Side chains at the interface of a minibinder and a Deinococcus protein

The starting design was a 66-residue minibinder that laid its first and third helices, along with its N-terminal loop, against a mostly helical face of a peptidoglycan-binding protein from Deinococcus. All structures and binding outcomes here were predicted by computation, and none was measured.

The target, possibly a single domain of the protein: MTTLDPAALPLPTPEHVRLGTAAFAAQGQVTECAIQNLLRAFPGNTVTADILLKVVVINQIYSTGILAVQPVAERIQAADIDAALQAGDPDVVHRIDRLQFVTAAGKVIDRSIYSFATKYCAHHQPRHYPIYDGIISAKLLAYQKRDGFTRPFSDADLRTYATFKTVMLAFQAQYGLTACSLRDIDQFLWVLGKGQLPDAPAAPPAPLRYP

The starting binder: MNLESISLEQQYRMADFLVREAIRNGHPPDAARRMGDEFISLADEDEPDNDKIVEAFQRLVALLKR

Folding the sequences together gives this model.
């Protein structure tokens, strides 16, 4: 089975989204199940040791490149996120999206871990939190450039989580994808941008029918 | 990462989870259990070496990604 060019922009139909979620599952179902089991075993964000395991596993599976995981876990514990996650508050992402600490040599580190933060929230409450990463952002920008599916936005705008979610909802509505969840759509965009979406035969266009 | 200060109960919960998921991911069960036992043994030493504990823990975590 060949795959579409990573730069391709197929019409995002429900069938293409399903191909994307299937391709995502085929390569990552074991790891996605591990994260689901992790969150079942360690659902809360009040015990730093539990949070540390979640941070380490999610960081490893998504290769998010966090070297100093202890400060990340400590910030999540301090941010008191469980009620906000349950409510689907988009601003909770920003409580945990900075890696901030002082090294033993006294160097102040302050860097964005926004993509990691969206993944952390998404796995706790997948119905509320689509995932942002650079691949998904690049695809949203490419579809916007071609189709103008919503108001103009930049990648910088997508780093405000409420704006990112609004853009994802607009994508969902504009392409008629209300039967697909926002997580289905982020998986489709990611798989497409990785060059991993199967090159399925084009469905013949449905004829327009009037009685 | 500071694993040496985590309670023995929490270390068992971490190891149990990681070993079970490694086995589900297709790794040989005896090998996965030995790696879990190594992590616990290093963490339970009278004078634990945090660097060795972290190394053993990360080897277990790596089994979750193919």
């Amino acid at each position: 089975m060949t795959t579409l060019d990573p730069a391709a922009l197929p019409l995002p139909t429900p069938e293409h989204v399903r191909l994307g979620t299937a391709a995502f599952a085929a390569q990552g179902q074991v790891t996605e199940c591990a994260i689901q089991n992790l969150l079942r075993a360690f659902p809360g964000n009040t015990v730093t040791a539990d949070i540390l395991l979640k941070v380490v596993v999610i960081n490893q599976i998504y290769s998010t490149g966090i070297l100093a995981v202890q400060p990340v876990a400590e910030r999540i514990q301090a941010a008191d996120i469980d009620a906000a996650l349950q409510a689907g508050d988009p601003d909770v992402v920003h409580r945990i999206d900075r890696l901030q600490f002082v090294t033993a040599a006294g160097k102040v580190i302050d860097r964005s871990i926004y993509s990691f933060a969206t993944k952390y929230c998404a796995h706790h409450q997948p119905r509320h939190y689509p995932i942002y990463d650079g691949i998904i952002s690049a695809k949203l920008l490419a579809y916007q450039k071609r189709d103008g599916f919503t108001r103009p936005f930049s990648d910088a705008d997508l780093r405000t989580y409420a704006t990112f979610k609004t853009v994802m909802l607009a994508f969902q509505a504009q392409y008629g994808l209300t039967a697909c969840s926002l997580r289905d759509i982020d998986q489709f965009l990611w798989v497409l941008g990785k060059g991993q979406l199967p090159d399925a035969p084009a469905a013949p266009p449905a004829p327009l029918r009037y009685p | 990462m500071n694993l040496e200060s985590i309670s023995l109960e929490q270390q068992y919960r971490m190891a149990d989870f990681l070993v079970r998921e490694a086995i589900r991911n297709g790794h040989p069960p005896d090998a996965a259990r030995r790696m879990g036992d190594e992590f616990i043994s290093l963490a339970d030493e009278d004078e634990p070496d945090n660097d060795k504990i972290v190394e053993a823990f990360q080897r277990l975590v790596a089994l979750l990604k193919r």

At the center of the site, the target's Leu53, Val56 and Val57 formed a hydrophobic patch, covered by the binder's Met14, Leu18, Phe57, Val61 and Leu64. Polar target residues such as Asn37, Asp50 and Gln60 lay around it. Each variant was made from, and compared with, the best design up to that point, called the parent sequence.

The first variant carried I6S, in the binder's N-terminal loop, where Ile6 rested against the target's Ala49. Its predicted engagement with the target faded sharply. The model could not place it reliably, but serine is small and polar, and it probably gave up nonpolar packing that helped seat the loop.

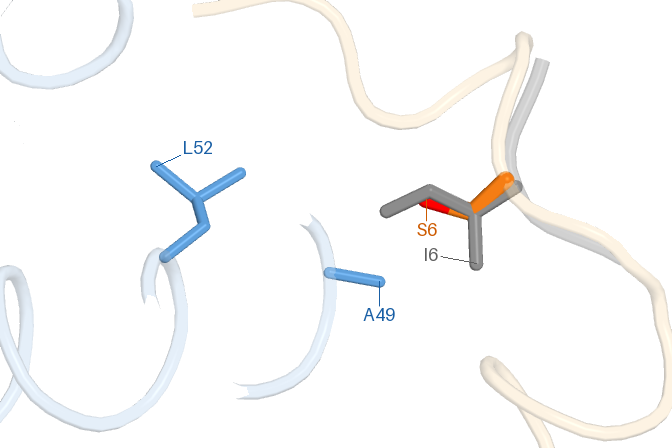
The I6S mutation, with the old side chain in gray, the new one in orange, and the target's Ala49 and Leu52 in blue. Each close-up shows one of several predicted models, with close polar atoms joined by dashes; the text follows the consensus of the predictions, so the two can differ.

R13V and F17Y came together in helix 1. Arg13 formed a salt bridge with the target's Asp50, hydrogen bonded to the backbone of Ala41 and leaned on Phe42, while the binder's Phe17 touched the target's Asn37, Leu38 and Phe42. Per the model, binding moved steeply downward, and no dependable pose emerged. Valine cannot make a salt bridge, and tyrosine may have pushed a hydroxyl into nonpolar surroundings. Either could have been responsible.

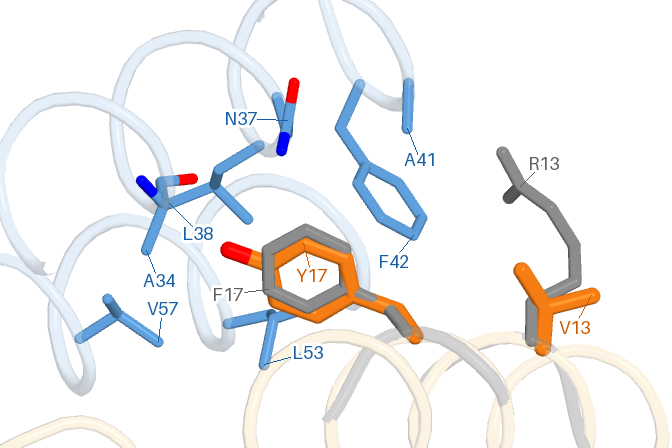
R13V and F17Y laid onto the parent's pose, with target residues including Asn37, Leu38, Ala41 and Phe42.

Another pair, E21R and K65Q, changed the polar edges. The binder's Glu21 hydrogen bonded to the target's Asn37, and Lys65, in the binder's tail, did so to the target's Ser63 and Gln60 backbone. With both mutations in the binder, predicted affinity fell. The bound arrangement was uncertain, so disruption of those hydrogen bonds was only a plausible cause.

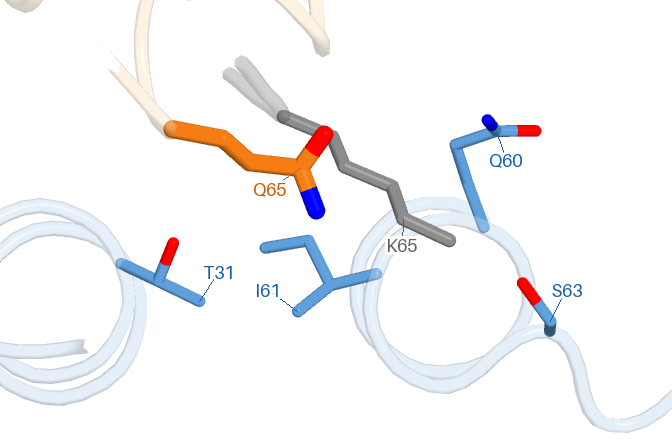
K65Q beside the target's Thr31, Gln60, Ile61 and Ser63.

R13M, on its own, replaced the arginine that reached the target's Ala41, Phe42 and Asp50. There was reason to expect weaker binding, and the starting design remained the parent sequence. No clear pose was found. Methionine keeps much of arginine's length but none of its charge or hydrogen bond donors, suggesting that the polar tip mattered.

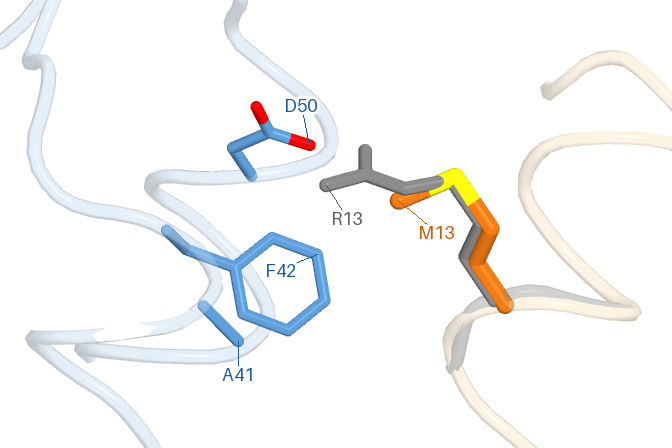
R13M overlaid on the parent's pose, near the target's Ala41, Phe42 and Asp50.

A22G removed a methyl group from helix 1, at a position with no lasting contact with the target. This variant's engagement likely intensified, and it became the parent sequence. Gly22 made no lasting contact either, although the binder's Lys65 now packed against the target's Gln60. The contacts did not really explain the gain, and glycine usually makes a helix less stable.

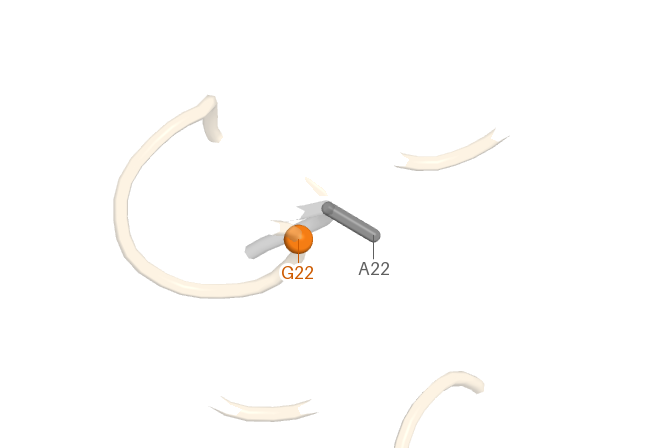
A22G on the binder, with no target residue near enough to be drawn.

Next came E4A with R13Y. Glu4, in the N-terminal loop, had no regular partner on the target, while Arg13 still met the target's Phe42 and Asp50. Modelled binding moved upward, and both mutations joined A22G in the parent sequence.

Ala4 also stayed out of the interface, but Tyr13 lay against the target's Ala49 and Asp50 and hydrogen bonded to the aspartate. The whole binder shifted. Its Met1 reached the target's Gln60, its Leu3 met Val56, and its Asn2 traded a backbone hydrogen bond to Gln70 for one with the backbone of Leu67. Its Ile6 and Met14 both left Ala49. Tyrosine may have favored this seating by offering a flat packing surface along with a donor for Asp50, though this variant alone could not separate the two mutations.

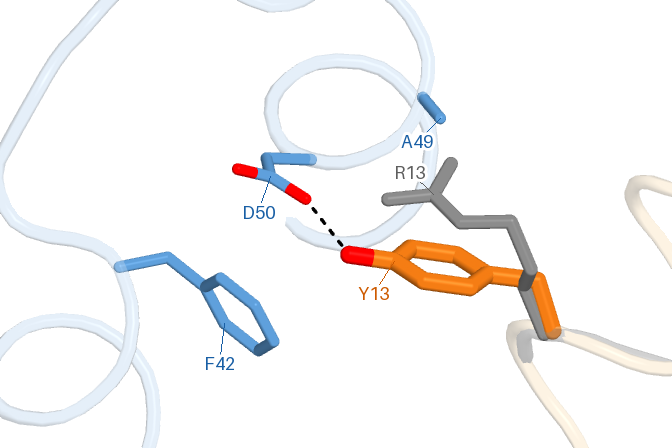
R13Y with the earlier binder laid onto the new pose, beside the target's Phe42, Ala49 and Asp50.

Q10S and L64P altered both contacting helices. In the shifted pose, Gln10 touched the target's Ala49 and Leu52 and hydrogen bonded to the Ala49 backbone, while Leu64 of helix 3 sat on the target's Ala34. When these went into the binder, computed affinity fell a long way, leaving no trustworthy pose. Serine was probably too short to stand in for glutamine, and proline may have distorted the helix.

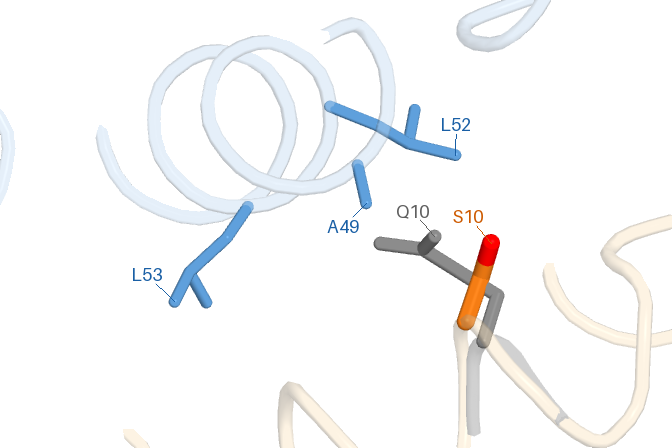
Q10S superimposed on the parent's pose, with the target's Ala49, Leu52 and Leu53.

Y13M exchanged the tyrosine that contacted the target's Ala49 and Asp50 for a flexible, nonpolar side chain. The prediction gave reason to expect much weaker binding. Met13 packed against the target's Ala49 and Leu53 but did not engage Asp50. The binder's Leu3 also lost the target's Val56, and its Val61 moved from Val57 to Gln60. Methionine had now trailed both arginine and tyrosine, which suggested that Asp50 needed a polar partner.

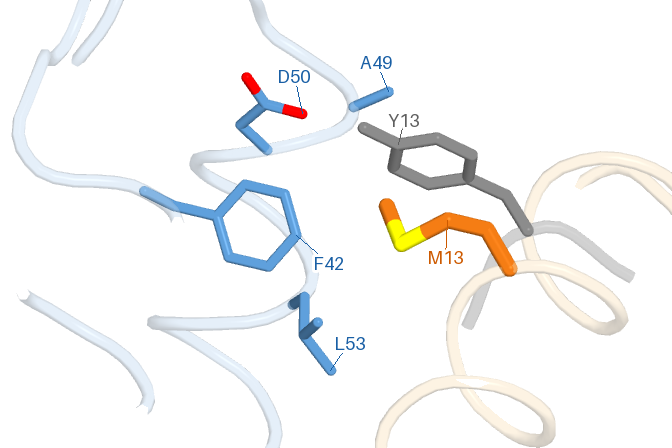
Y13M among the target's Phe42, Ala49, Asp50 and Leu53.

Y13R was then combined with Q58E, replacing the tyrosine on the target's Ala49 and Asp50 and a helix 3 glutamine that rested on the target's Gln60. Engagement likely faded. Arg13 regained Phe42 and the Asp50 salt bridge, while Glu58 only grazed Gln60. The pose shifted toward its earlier contacts, with the binder's Asn2 returning from Leu67 to Gln70 and its Leu3 leaving Val56. The salt bridge apparently did not make up for the other changes.

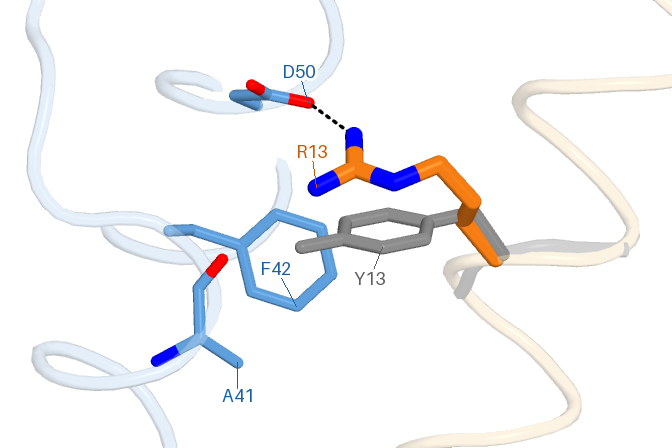
Y13R with the parent laid onto the variant's pose, near the target's Ala41, Phe42 and Asp50.

L64P also appeared alone, removing the leucine that touched the target's Ala34. Per the model, binding dropped far below that of the parent sequence, and the binder had no well-defined placement. Proline was thus damaging even without Q10S. It lacks the backbone NH that a helix uses for hydrogen bonding, so it probably frayed the end of helix 3 as well as removing leucine's packing.

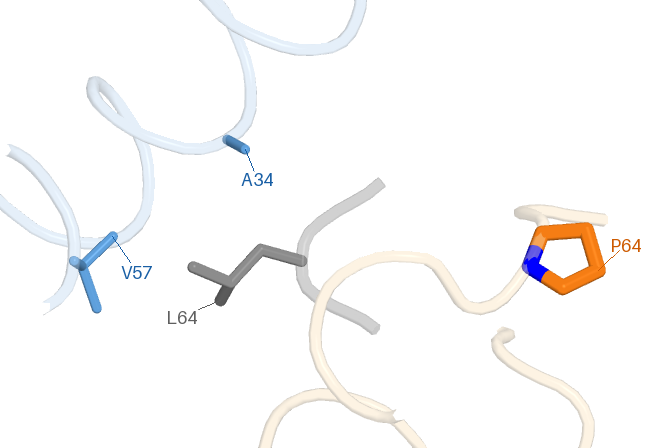
L64P laid onto the parent's pose, facing the target's Ala34 and Val57.

F17I changed a helix 1 ring that spanned the target's Leu38, Ala41, Phe42 and Leu53. With isoleucine there, predicted affinity fell. Ile17 kept Phe42 and Leu53 but lost Leu38 and Ala41, while the binder's Leu18 picked up Leu53. The shorter, branched side chain seemed unable to cover as much of this hydrophobic surface.

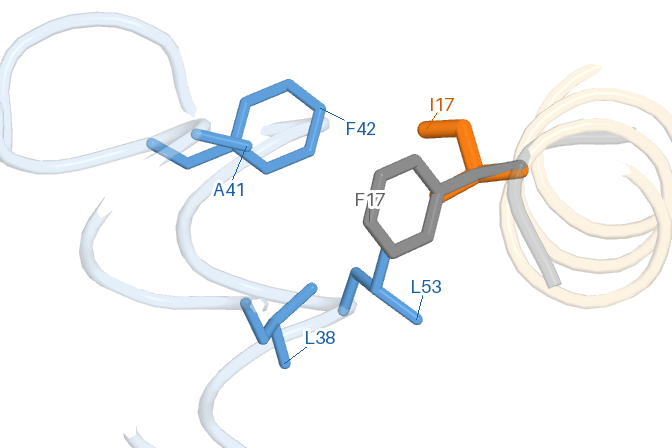
F17I against the target's Leu38, Ala41, Phe42 and Leu53.

M14E put a glutamate in helix 1 where methionine lay on the target's Leu53. Binding was expected to be much weaker, and the model settled on no convincing complex. A likely reason was the cost of stripping water from a carboxylate to press it against a nonpolar patch.

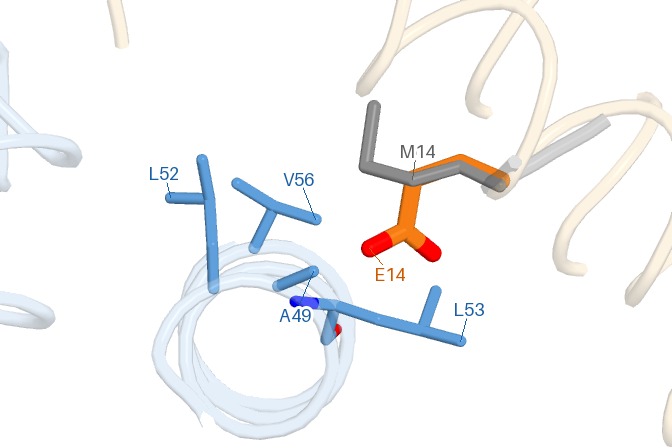
M14E overlaid on the parent's pose, with the target's Ala49, Leu52, Leu53 and Val56.

R66K changed the binder's C-terminal residue, which only brushed the target's Val30. Engagement likely remained steady, and the mutation was not carried forward. Lys66 made no persistent contact, consistent with a peripheral position where one positive side chain served about as well as the other.

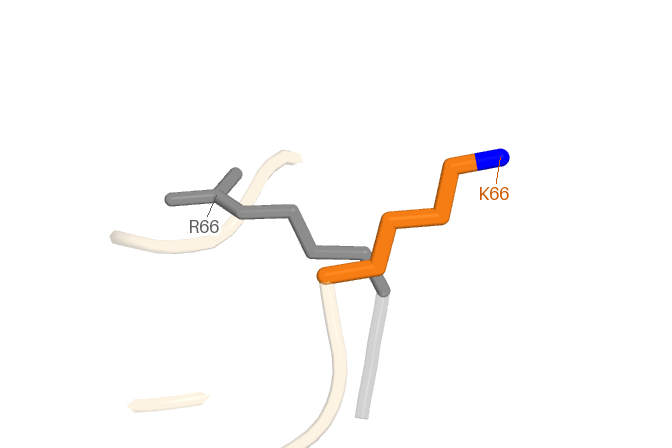
R66K on the binder, with no target residue within drawing distance.

N2T and I6L both fell in the N-terminal loop. Asn2 packed against the target's Leu67 and shared a backbone hydrogen bond with it, and Ile6 touched the target's Leu52. Modelled binding moved sharply downward. Thr2 kept the hydrogen bond but lost the packing, and Leu6 still touched Leu52. Such small contact changes hardly accounted for so large a drop, though altered side-chain branching may have affected the loop's preferred shape.

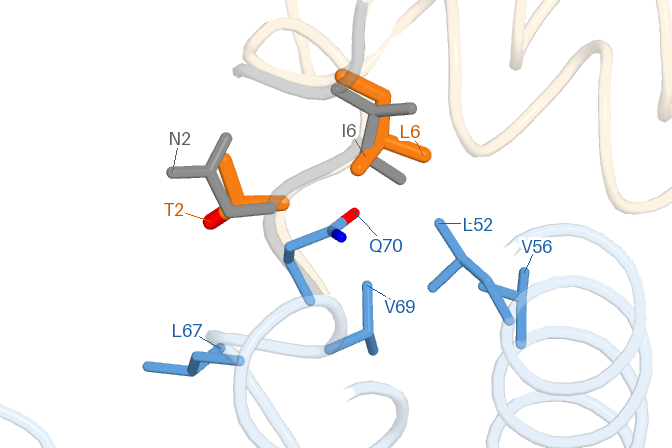
N2T and I6L with the target's Leu52, Val56, Leu67, Val69 and Gln70.

F57M replaced the helix 3 phenylalanine that sat on the target's Val56. With methionine in the binder, predicted affinity rose, and the mutation entered the parent sequence. Met57 kept the Val56 contact, and other binder residues gained partners on the target: Met14 reached Val56, Leu18 reached Leu53, and Val61 reached Gln60. A slimmer, more flexible side chain may have let both helices settle more closely.

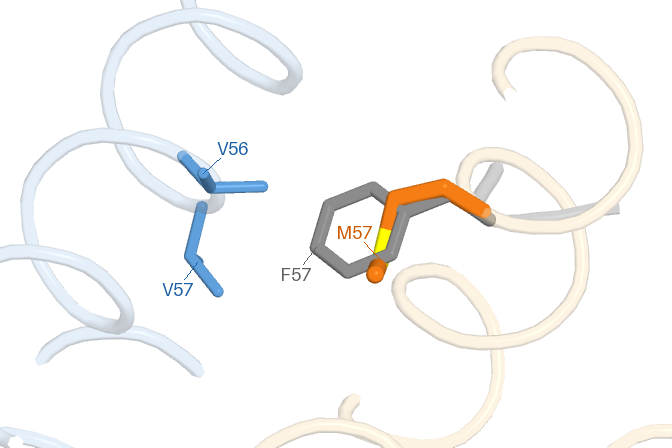
F57M next to the target's Val56 and Val57.

Y13R was now made alone, again replacing the tyrosine that met the target's Ala49 and Asp50. There was reason to expect far weaker binding. Arg13 touched Phe42 and formed its salt bridge with Asp50, and the pose shifted. The binder's Phe17 and Glu21 gained the target's Asn37, and its Asn25 gained Val30, but its Asn2 lost the backbone bond with Leu67 and its Gln10 lost Leu52.

The shift also separated the binder's Arg24 from the target's like-charged Arg40, yet that relief was apparently not enough. This single mutation tied both the seating and the predicted advantage to tyrosine, at least in this parent sequence.

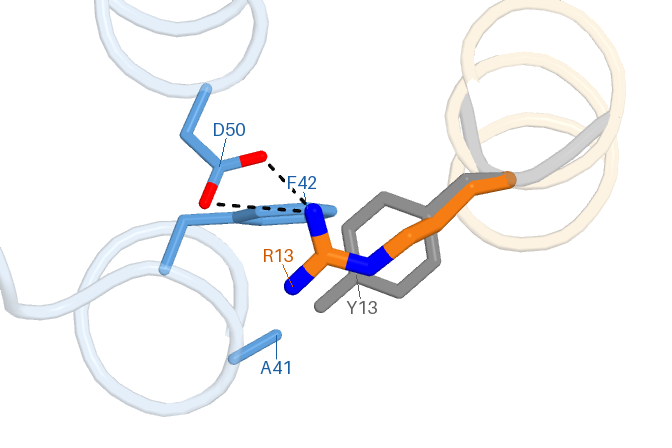
Y13R beside the target's Ala41, Phe42 and Asp50, with the parent superimposed on the variant's pose.

M1A shortened the binder's first residue, which lay across the target's Val56, Gln60 and Val69. Engagement likely faded a great deal. Ala1 only skimmed the target's Asn59, Gln60, Ile66, Leu67 and Val69, and the binder's Leu18 and Gln58 lost their packing on Leu53 and Gln60, respectively. Despite its terminal position, the long methionine appeared to act as an anchor.

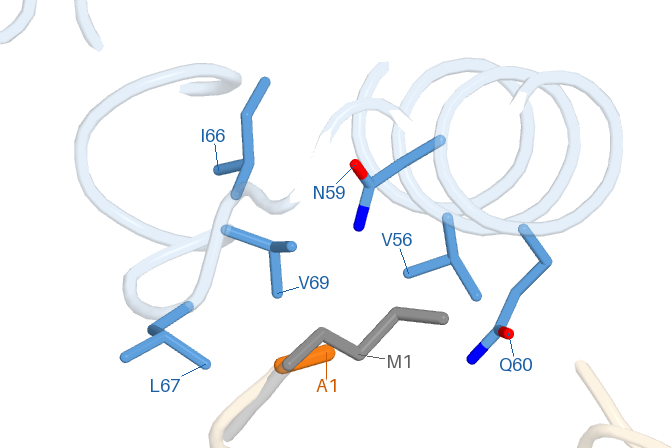
M1A among target residues including Val56, Gln60, Leu67 and Val69.

F17W and E21D sat a turn apart in helix 1. Phe17 covered the target's Leu38, Ala41, Phe42 and Leu53, whereas Glu21 made only glancing contact with the target's Asn37. Per the model, binding moved far downward, with no reliable pose to inspect. Tryptophan may have been too bulky, but aspartate is also a poorer helix former than glutamate, and the effects could not be separated.

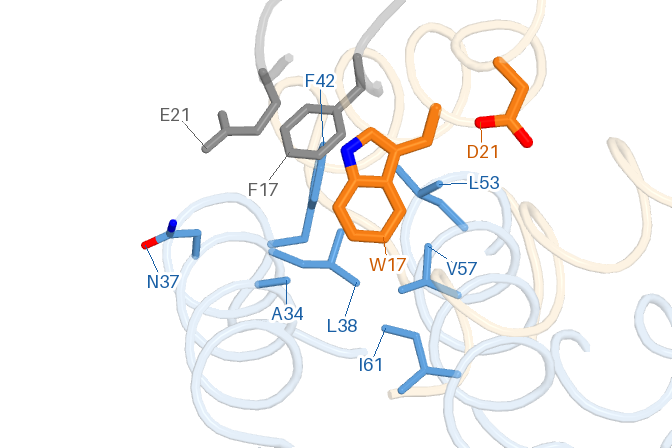
F17W and E21D laid onto the parent's pose, with target residues including Asn37, Leu38, Phe42 and Leu53.

The best design overall was therefore the one carrying E4A, R13Y, A22G and F57M. It was predicted to bind far better than the start, with a confidently modelled interface.

Its sequence: MNLASISLEQQYYMADFLVREGIRNGHPPDAARRMGDEFISLADEDEPDNDKIVEAMQRLVALLKR

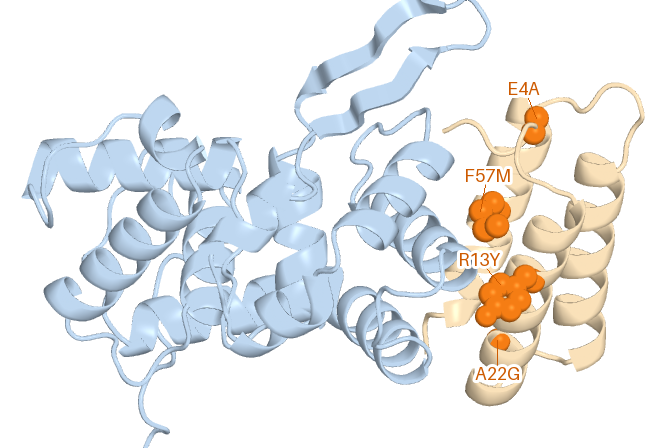
The whole final complex, with the target in pale blue, the binder in pale orange, and side chains that differ from the start as orange spheres.

Taken together, the predictions favored a binder that covered the target's Leu53, Val56 and Val57 with well-fitted nonpolar side chains, supplied here by Leu3, Met14, Leu18, Met57, Val61 and Leu64. At binder position 57, methionine was preferred to phenylalanine. At position 17, phenylalanine did better than isoleucine, reaching the target's Leu38 and Ala41 as well as Phe42 and Leu53. Position 13 did best with tyrosine, which both packed on the target's Ala49 and hydrogen bonded to Asp50. The binder's N-terminal loop was also part of the favored interface, with a long hydrophobic residue at position 1, Asn2 paired to the backbone of the target's Leu67, and Ile6 against Leu52.

The predictions argued against trimming the binder's Met1 to alanine or Ile6 to serine, placing a negative charge at position 14, putting proline at position 64, and exchanging Tyr13 for methionine or arginine, even though arginine offered a salt bridge.